The target is the cell division protein SepF from Mycoplasmatota: MFGKKRKETKPKTLLTSFDLMQTKTVLSSDELLDLCDVILGGRALLANFERIPVAEANRMLAFLSGAVYALNGQVHQTGPHTFLFAGEKEYLDGTLKQYIEDVK

The starting binder is a nanobody, numbered sequentially rather than by an antibody scheme: QVQLVESGGGLVQVGGSLRLSCVVSGSVSKFDAIGWYRQAPGKRREMVADIGAFGLTDYAGSVKGRFTISRDNAKKTSYLQMNNVKPEDTGVYYCRLEGSDDYWGQGTQVTVSS

Structure prediction before any mutation:
Amino acid sequence: MFGKKRKETKPKTLLTSFDLMQTKTVLSSDELLDLCDVILGGRALLANFERIPVAEANRMLAFLSGAVYALNGQVHQTGPHTFLFAGEKEYLDGTLKQYIEDVK
Amino acid sequence: QVQLVESGGGLVQVGGSLRLSCVVSGSVSKFDAIGWYRQAPGKRREMVADIGAFGLTDYAGSVKGRFTISRDNAKKTSYLQMNNVKPEDTGVYYCRLEGSDDYWGQGTQVTVSS
Repeated sequence: MFGKKRKETKPKTLLTSFDLMQTKTVLSSDELLDLCDVILGGRALLANFERIPVAEANRMLAFLSGAVYALNGQVHQTGPHTFLFAGEKEYLDGTLKQYIEDVK
Repeated sequence: QVQLVESGGGLVQVGGSLRLSCVVSGSVSKFDAIGWYRQAPGKRREMVADIGAFGLTDYAGSVKGRFTISRDNAKKTSYLQMNNVKPEDTGVYYCRLEGSDDYWGQGTQVTVSS
């Protein structure tokens, strides 16, 4: 008798970097420091910049990339206006790297 | 110290093509955007194209579809490919490095002749 495959629910203490990733559609450059705080707080940030002017987006990307650099992290473009920001520690469990490969 | 040096300007016929280069030297943030601006005689300097470190581009409406901006981060160089040029494209073309301290090149003359 085949039952439906049950979805696994992870315990709170075993959350991966991907589980903790914050997704944000950026609406204003005023959000810059709040976005930076996500990265500094040890969460991956997946940010989309399609809603703001390109010049504003490029300035924000420069700032956030500097923060990621200070954490020995990596910035990856995952879509035309979408970028993943994370510090070194957030890459250790491999779940962000798997996500980056999956969205190719 | 930061220097920007434009090259590739000159005389080009209407409908023709020209490629400008901007080489950046000195101690600069690799995350800064590079822009191209132009100034025609008697007019204000205007933005032509802009490109961020991750390749996001913006164009003035008057050049969209005719000009292409690119950059090679390893060579610290931006390129402006100008196709199907028009008389109104005549002017001095400047590159700019954006960041906490704005830096400008000395400019290269582009003259479109019929």

The site covers a helical face of SepF, from V54 to Y69, with strand residues V75, Q77 and F83 and loop residues P80 and H81 alongside. In the binder's CDR1, F31 lies against target A62, S65, G66 and Y69. In its CDR2, F54 meets target L61, S65, V75 and F83, and D58 rests on target V54. Binder L56 contacts target L61, H81 and F83 and makes a backbone hydrogen bond to target N58. All structures and binding effects described here are computed, not measured.

What happens with L56->T/T57->Y in CDR2? Computed binding goes down sharply, and the model cannot place the mutant reliably. Threonine may cover less of the hydrophobic patch under binder L56, or tyrosine may crowd a spot where T57 only grazes target V54.

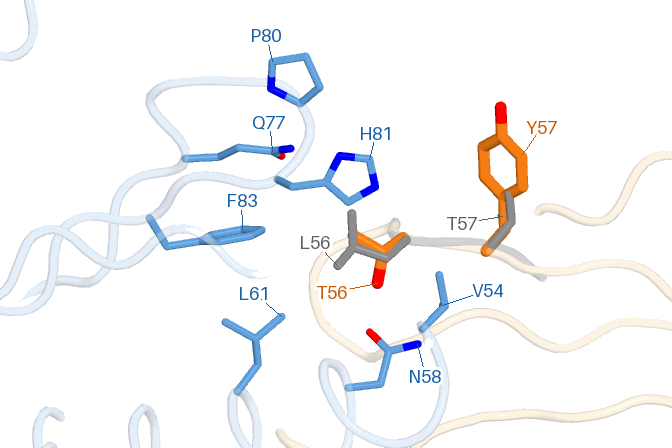
L56->T/T57->Y on the earlier pose, with old side chains gray, new ones orange and target residues, including V54, N58 and F83, blue. Here and below, any dashes link polar atoms that lie close in one sampled model; the text counts only contacts that most of the models share.

How does A33->P in CDR1 fare? It is predicted to bind better and becomes the working design. Alanine only brushes target N58, whereas proline sits against it, and binder E98 gains a salt bridge to target R59. The ring may fill a small gap while stiffening the loop.

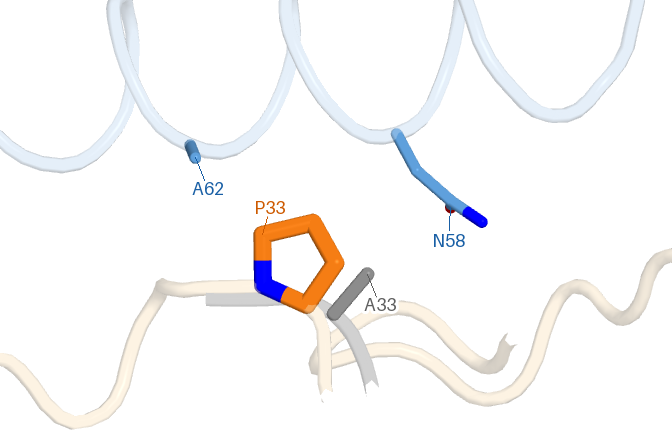
A33->P beside target N58 and A62.

What does D50->E/E98->S do? Computed binding holds about level, so neither replacement is kept. Binder D50 has little contact with target N58, while the longer glutamate reaches target R59. In CDR3, serine gives up E98's salt bridge to that same arginine, so gain and loss may cancel.

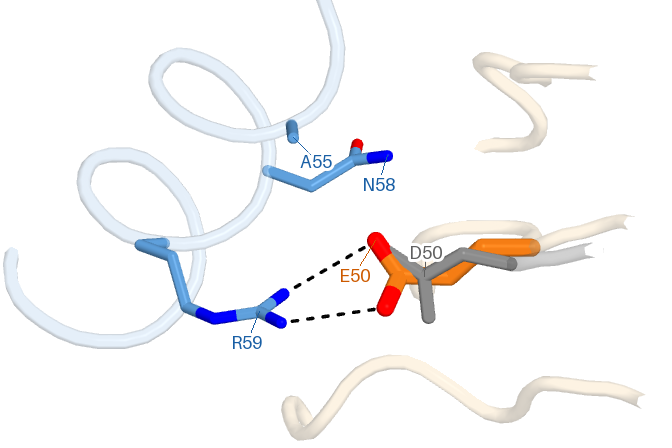
D50->E near target A55, N58 and R59.

What comes of changing rings with F31->H? The mutant is predicted to bind worse and is dropped. Histidine still meets target A62 and S65 but loses G66 and Y69, suggesting that this stretch of helix suits the larger, less polar ring.

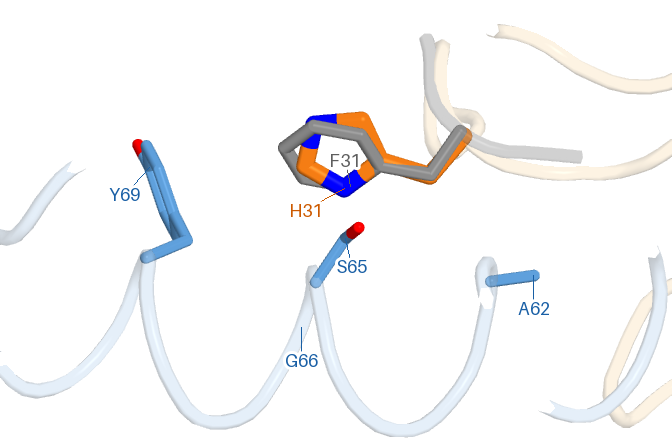
F31->H with target A62, S65, G66 and Y69.

And F54->L/L56->P? The pair is expected to reduce affinity greatly, and no dependable pose emerges. Leucine removes the aromatic ring resting on target L61, V75 and F83. Proline, which lacks an amide hydrogen and restricts the backbone, may disrupt the hydrogen bond to target N58. Either could be responsible.

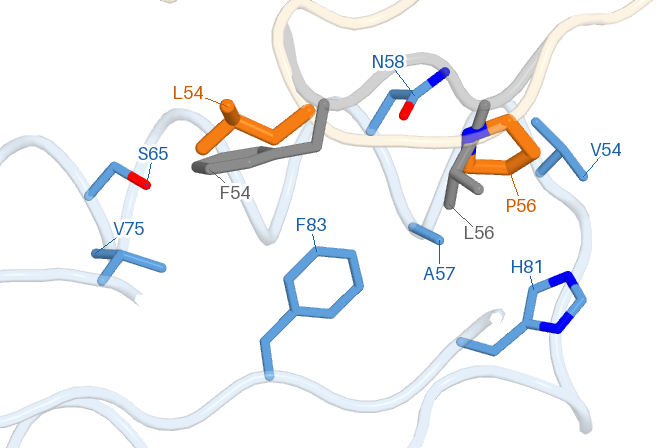
F54->L/L56->P on the earlier pose, near target N58, V75 and F83.

What is the effect of D32->H? Predicted binding is essentially unchanged, and the binder keeps D32. Both side chains only skim target A62, which probably makes their different charges unimportant.

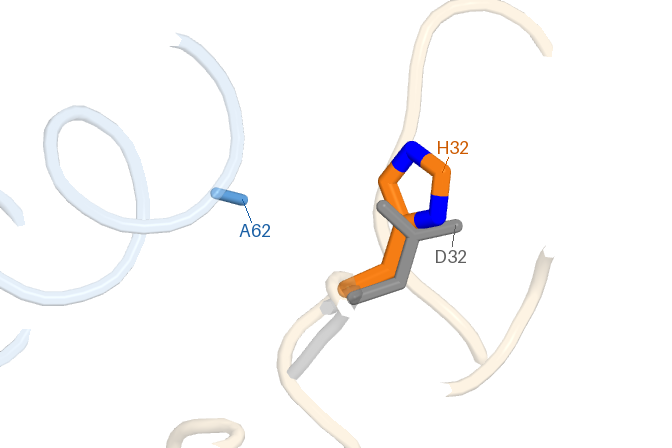
D32->H next to target A62.

What if CDR2 takes G52->D? By the model, the mutant is far less likely to bind and has no convincing placement. Glycine lightly touches target N58, so there may be no room for a side chain, or the loop may need glycine's backbone freedom.

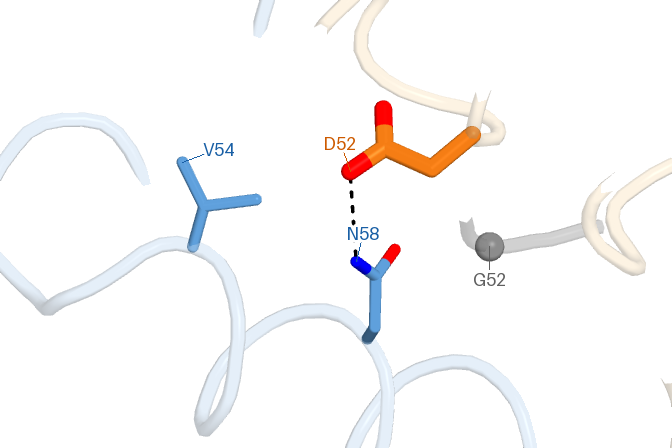
G52->D with target V54 and N58.

How about G52->T/D58->V? Computed binding drops steeply, leaving the pose uncertain. Valine seems a reasonable neighbor for target V54, so threonine crowding target N58 is the likelier cause, although this mutant does not separate the two.

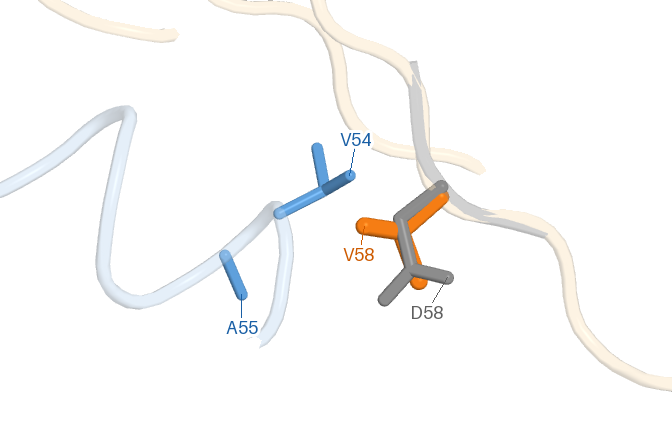
D58->V on the earlier pose, beside target V54 and A55.

Where does G52->I/D58->Q lead? It is predicted to bind far worse, again without a trustworthy pose. Glutamine's effect beside target V54 cannot be read, but charged, polar and hydrophobic replacements of binder G52 have now all accompanied large losses. That points to space or backbone shape.

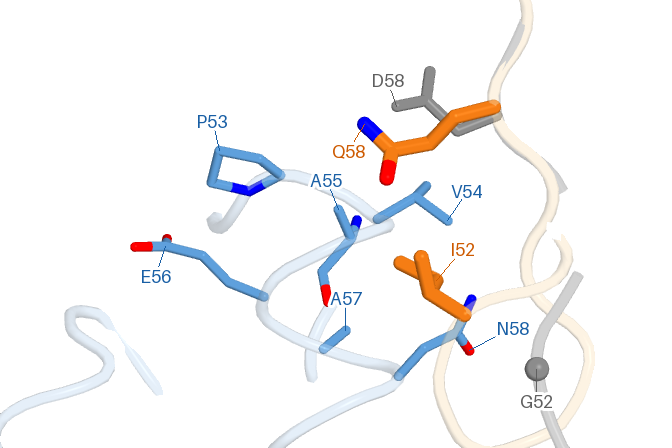
G52->I/D58->Q on the earlier pose, along target P53 to N58.

What follows from F31->L/P33->K? The mutant is expected to have much lower affinity, and the model settles on no clear complex. Leucine lacks the flat ring that spans target A62 to Y69, while lysine puts a long, positive chain where proline meets target N58, near R59. Both may contribute.

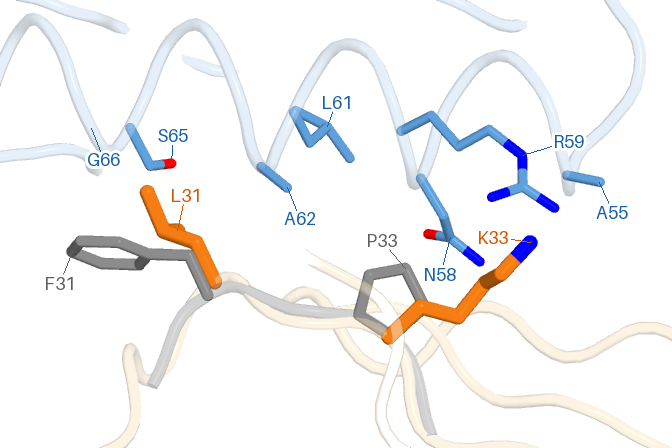
F31->L/P33->K on the earlier pose, near target N58, R59, A62 and S65.

How does L56->Y compare? Computed binding goes down, so leucine stays. Tyrosine keeps the backbone hydrogen bond to target N58, adds one to H81, and lies against target V54, A57, N58, H81 and F83. Binder D50 also gains a hydrogen bond to target N58, but binder F54 loses target L61. The bulky ring may displace that neighbor, though the contacts do not fully explain the loss.

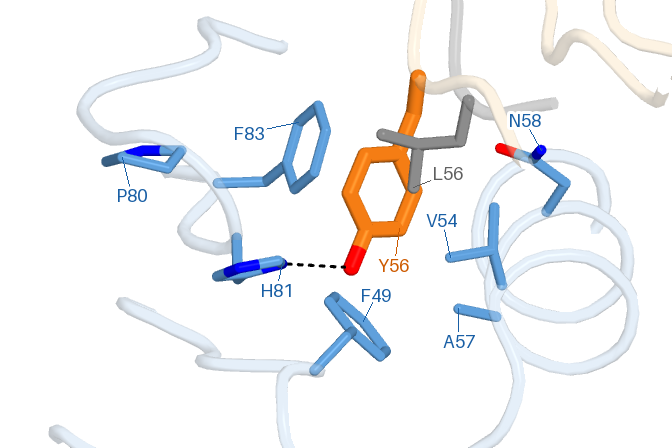
L56->Y among target V54, A57, N58, H81 and F83.

What does the model make of A53->I/D58->T? The pair is expected to enhance affinity and joins P33 in the working design. Binder position 53 has no lasting target contact before or after. Threonine only grazes target V54 and A55, where aspartate rests on V54, and binder E98 loses its salt bridge. These contacts do not explain the gain.

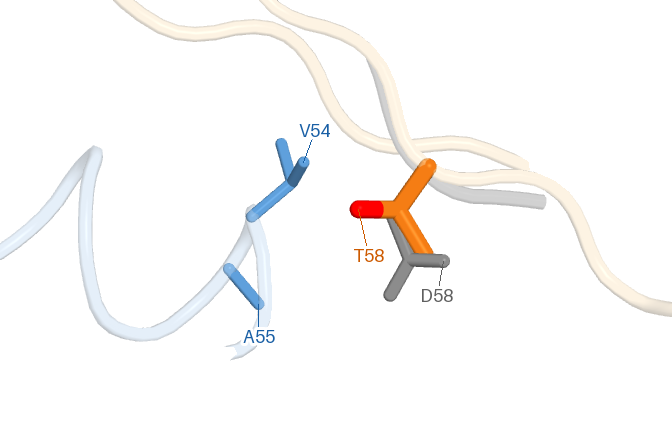
D58->T beside target V54 and A55.

What happens with D50->E/F54->Y? Computed binding goes up, and both replacements are carried forward. Where aspartate merely brushes target A55, glutamate forms a salt bridge with target R59. Tyrosine retains the ring contacts with target L61, V75 and F83 and adds a hydrogen bond to S65. Binder T58 also settles against target V54, and binder E98 regains its bridge to R59. The added polar bonds plausibly help, but neither replacement can take sole credit.

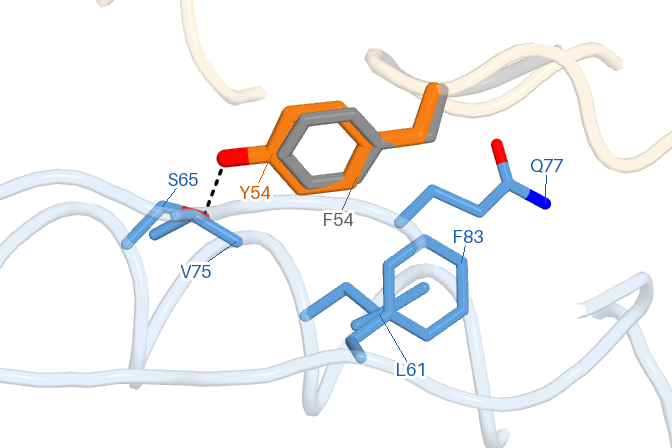
F54->Y with target L61, S65, V75, Q77 and F83.

And Y54->F/E98->S? This mutant is less likely to bind, by the model, and is set aside. Phenylalanine keeps the hydrophobic contacts but has no hydroxyl for target S65, and serine loses the bridge to target R59. Binder E50 evidently does not suffice here, though which loss matters more is unresolved.

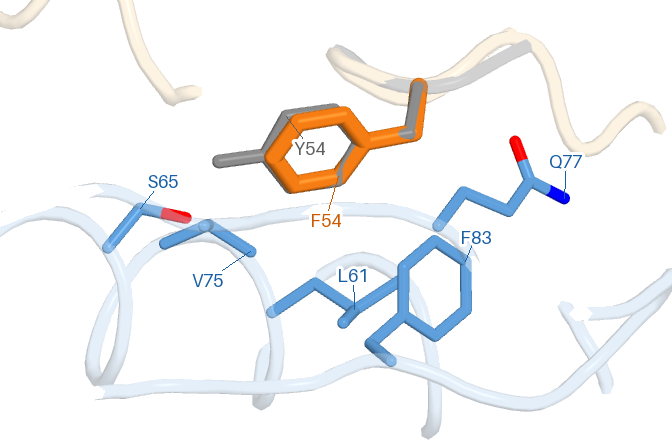
Y54->F with target L61, S65, V75, Q77 and F83.

How does G52->H turn out? It is predicted to bind far worse, with no reliable pose. A ring now occupies the spot where glycine skims target N58. As with the other replacements here, crowding or backbone strain is the likely reason.

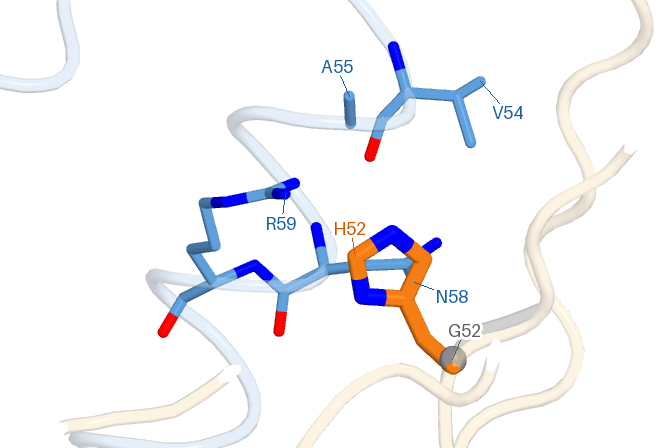
G52->H on the earlier pose, near target V54, A55, N58 and R59.

What about S29->I in CDR1? Expected affinity stays about the same, and the working design keeps serine. Neither residue holds any steady contact with SepF, so the added hydrophobic surface presumably finds no partner.

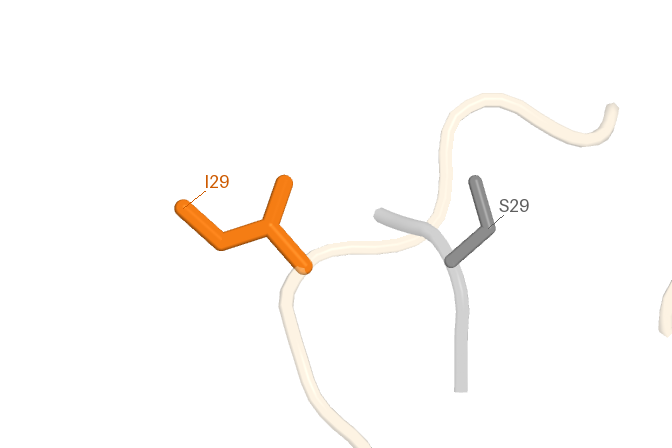
S29->I, with the old binder laid onto the new pose and no target residue close enough to draw.

The best design carries A33->P/D50->E/A53->I/F54->Y/D58->T. Its interface is modelled with confidence, and it is predicted to bind far better than the start. Its sequence is: QVQLVESGGGLVQVGGSLRLSCVVSGSVSKFDPIGWYRQAPGKRREMVAEIGIYGLTTYAGSVKGRFTISRDNAKKTSYLQMNNVKPEDTGVYYCRLEGSDDYWGQGTQVTVSS

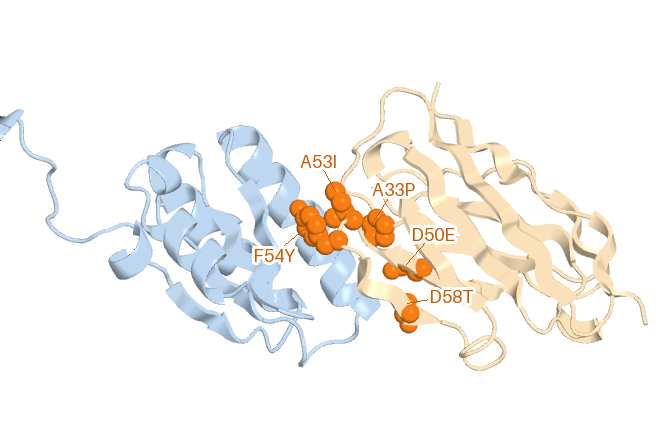
The whole final complex, with SepF pale blue, the binder pale orange and side chains that differ from the start as orange spheres.

Against SepF, the predictions favor two aromatic anchors on the binder: phenylalanine at 31 for target A62, S65, G66 and Y69, and tyrosine at 54 to cover target L61, V75 and F83 while bonding to S65. They also favor glutamates at binder 50 and 98, both paired with target R59.

Around target N58, fit seems to matter more than added contact. The preferred binder residues are proline at 33, glycine at 52 and leucine at 56, which keeps its backbone hydrogen bond and touches target F83. Binder T58, against target V54, and I53 are supported only as a pair. The predictions argue against a side chain at binder 52, histidine at 31 and tyrosine at 56, while the replacements tried at 29 and 32 make little difference.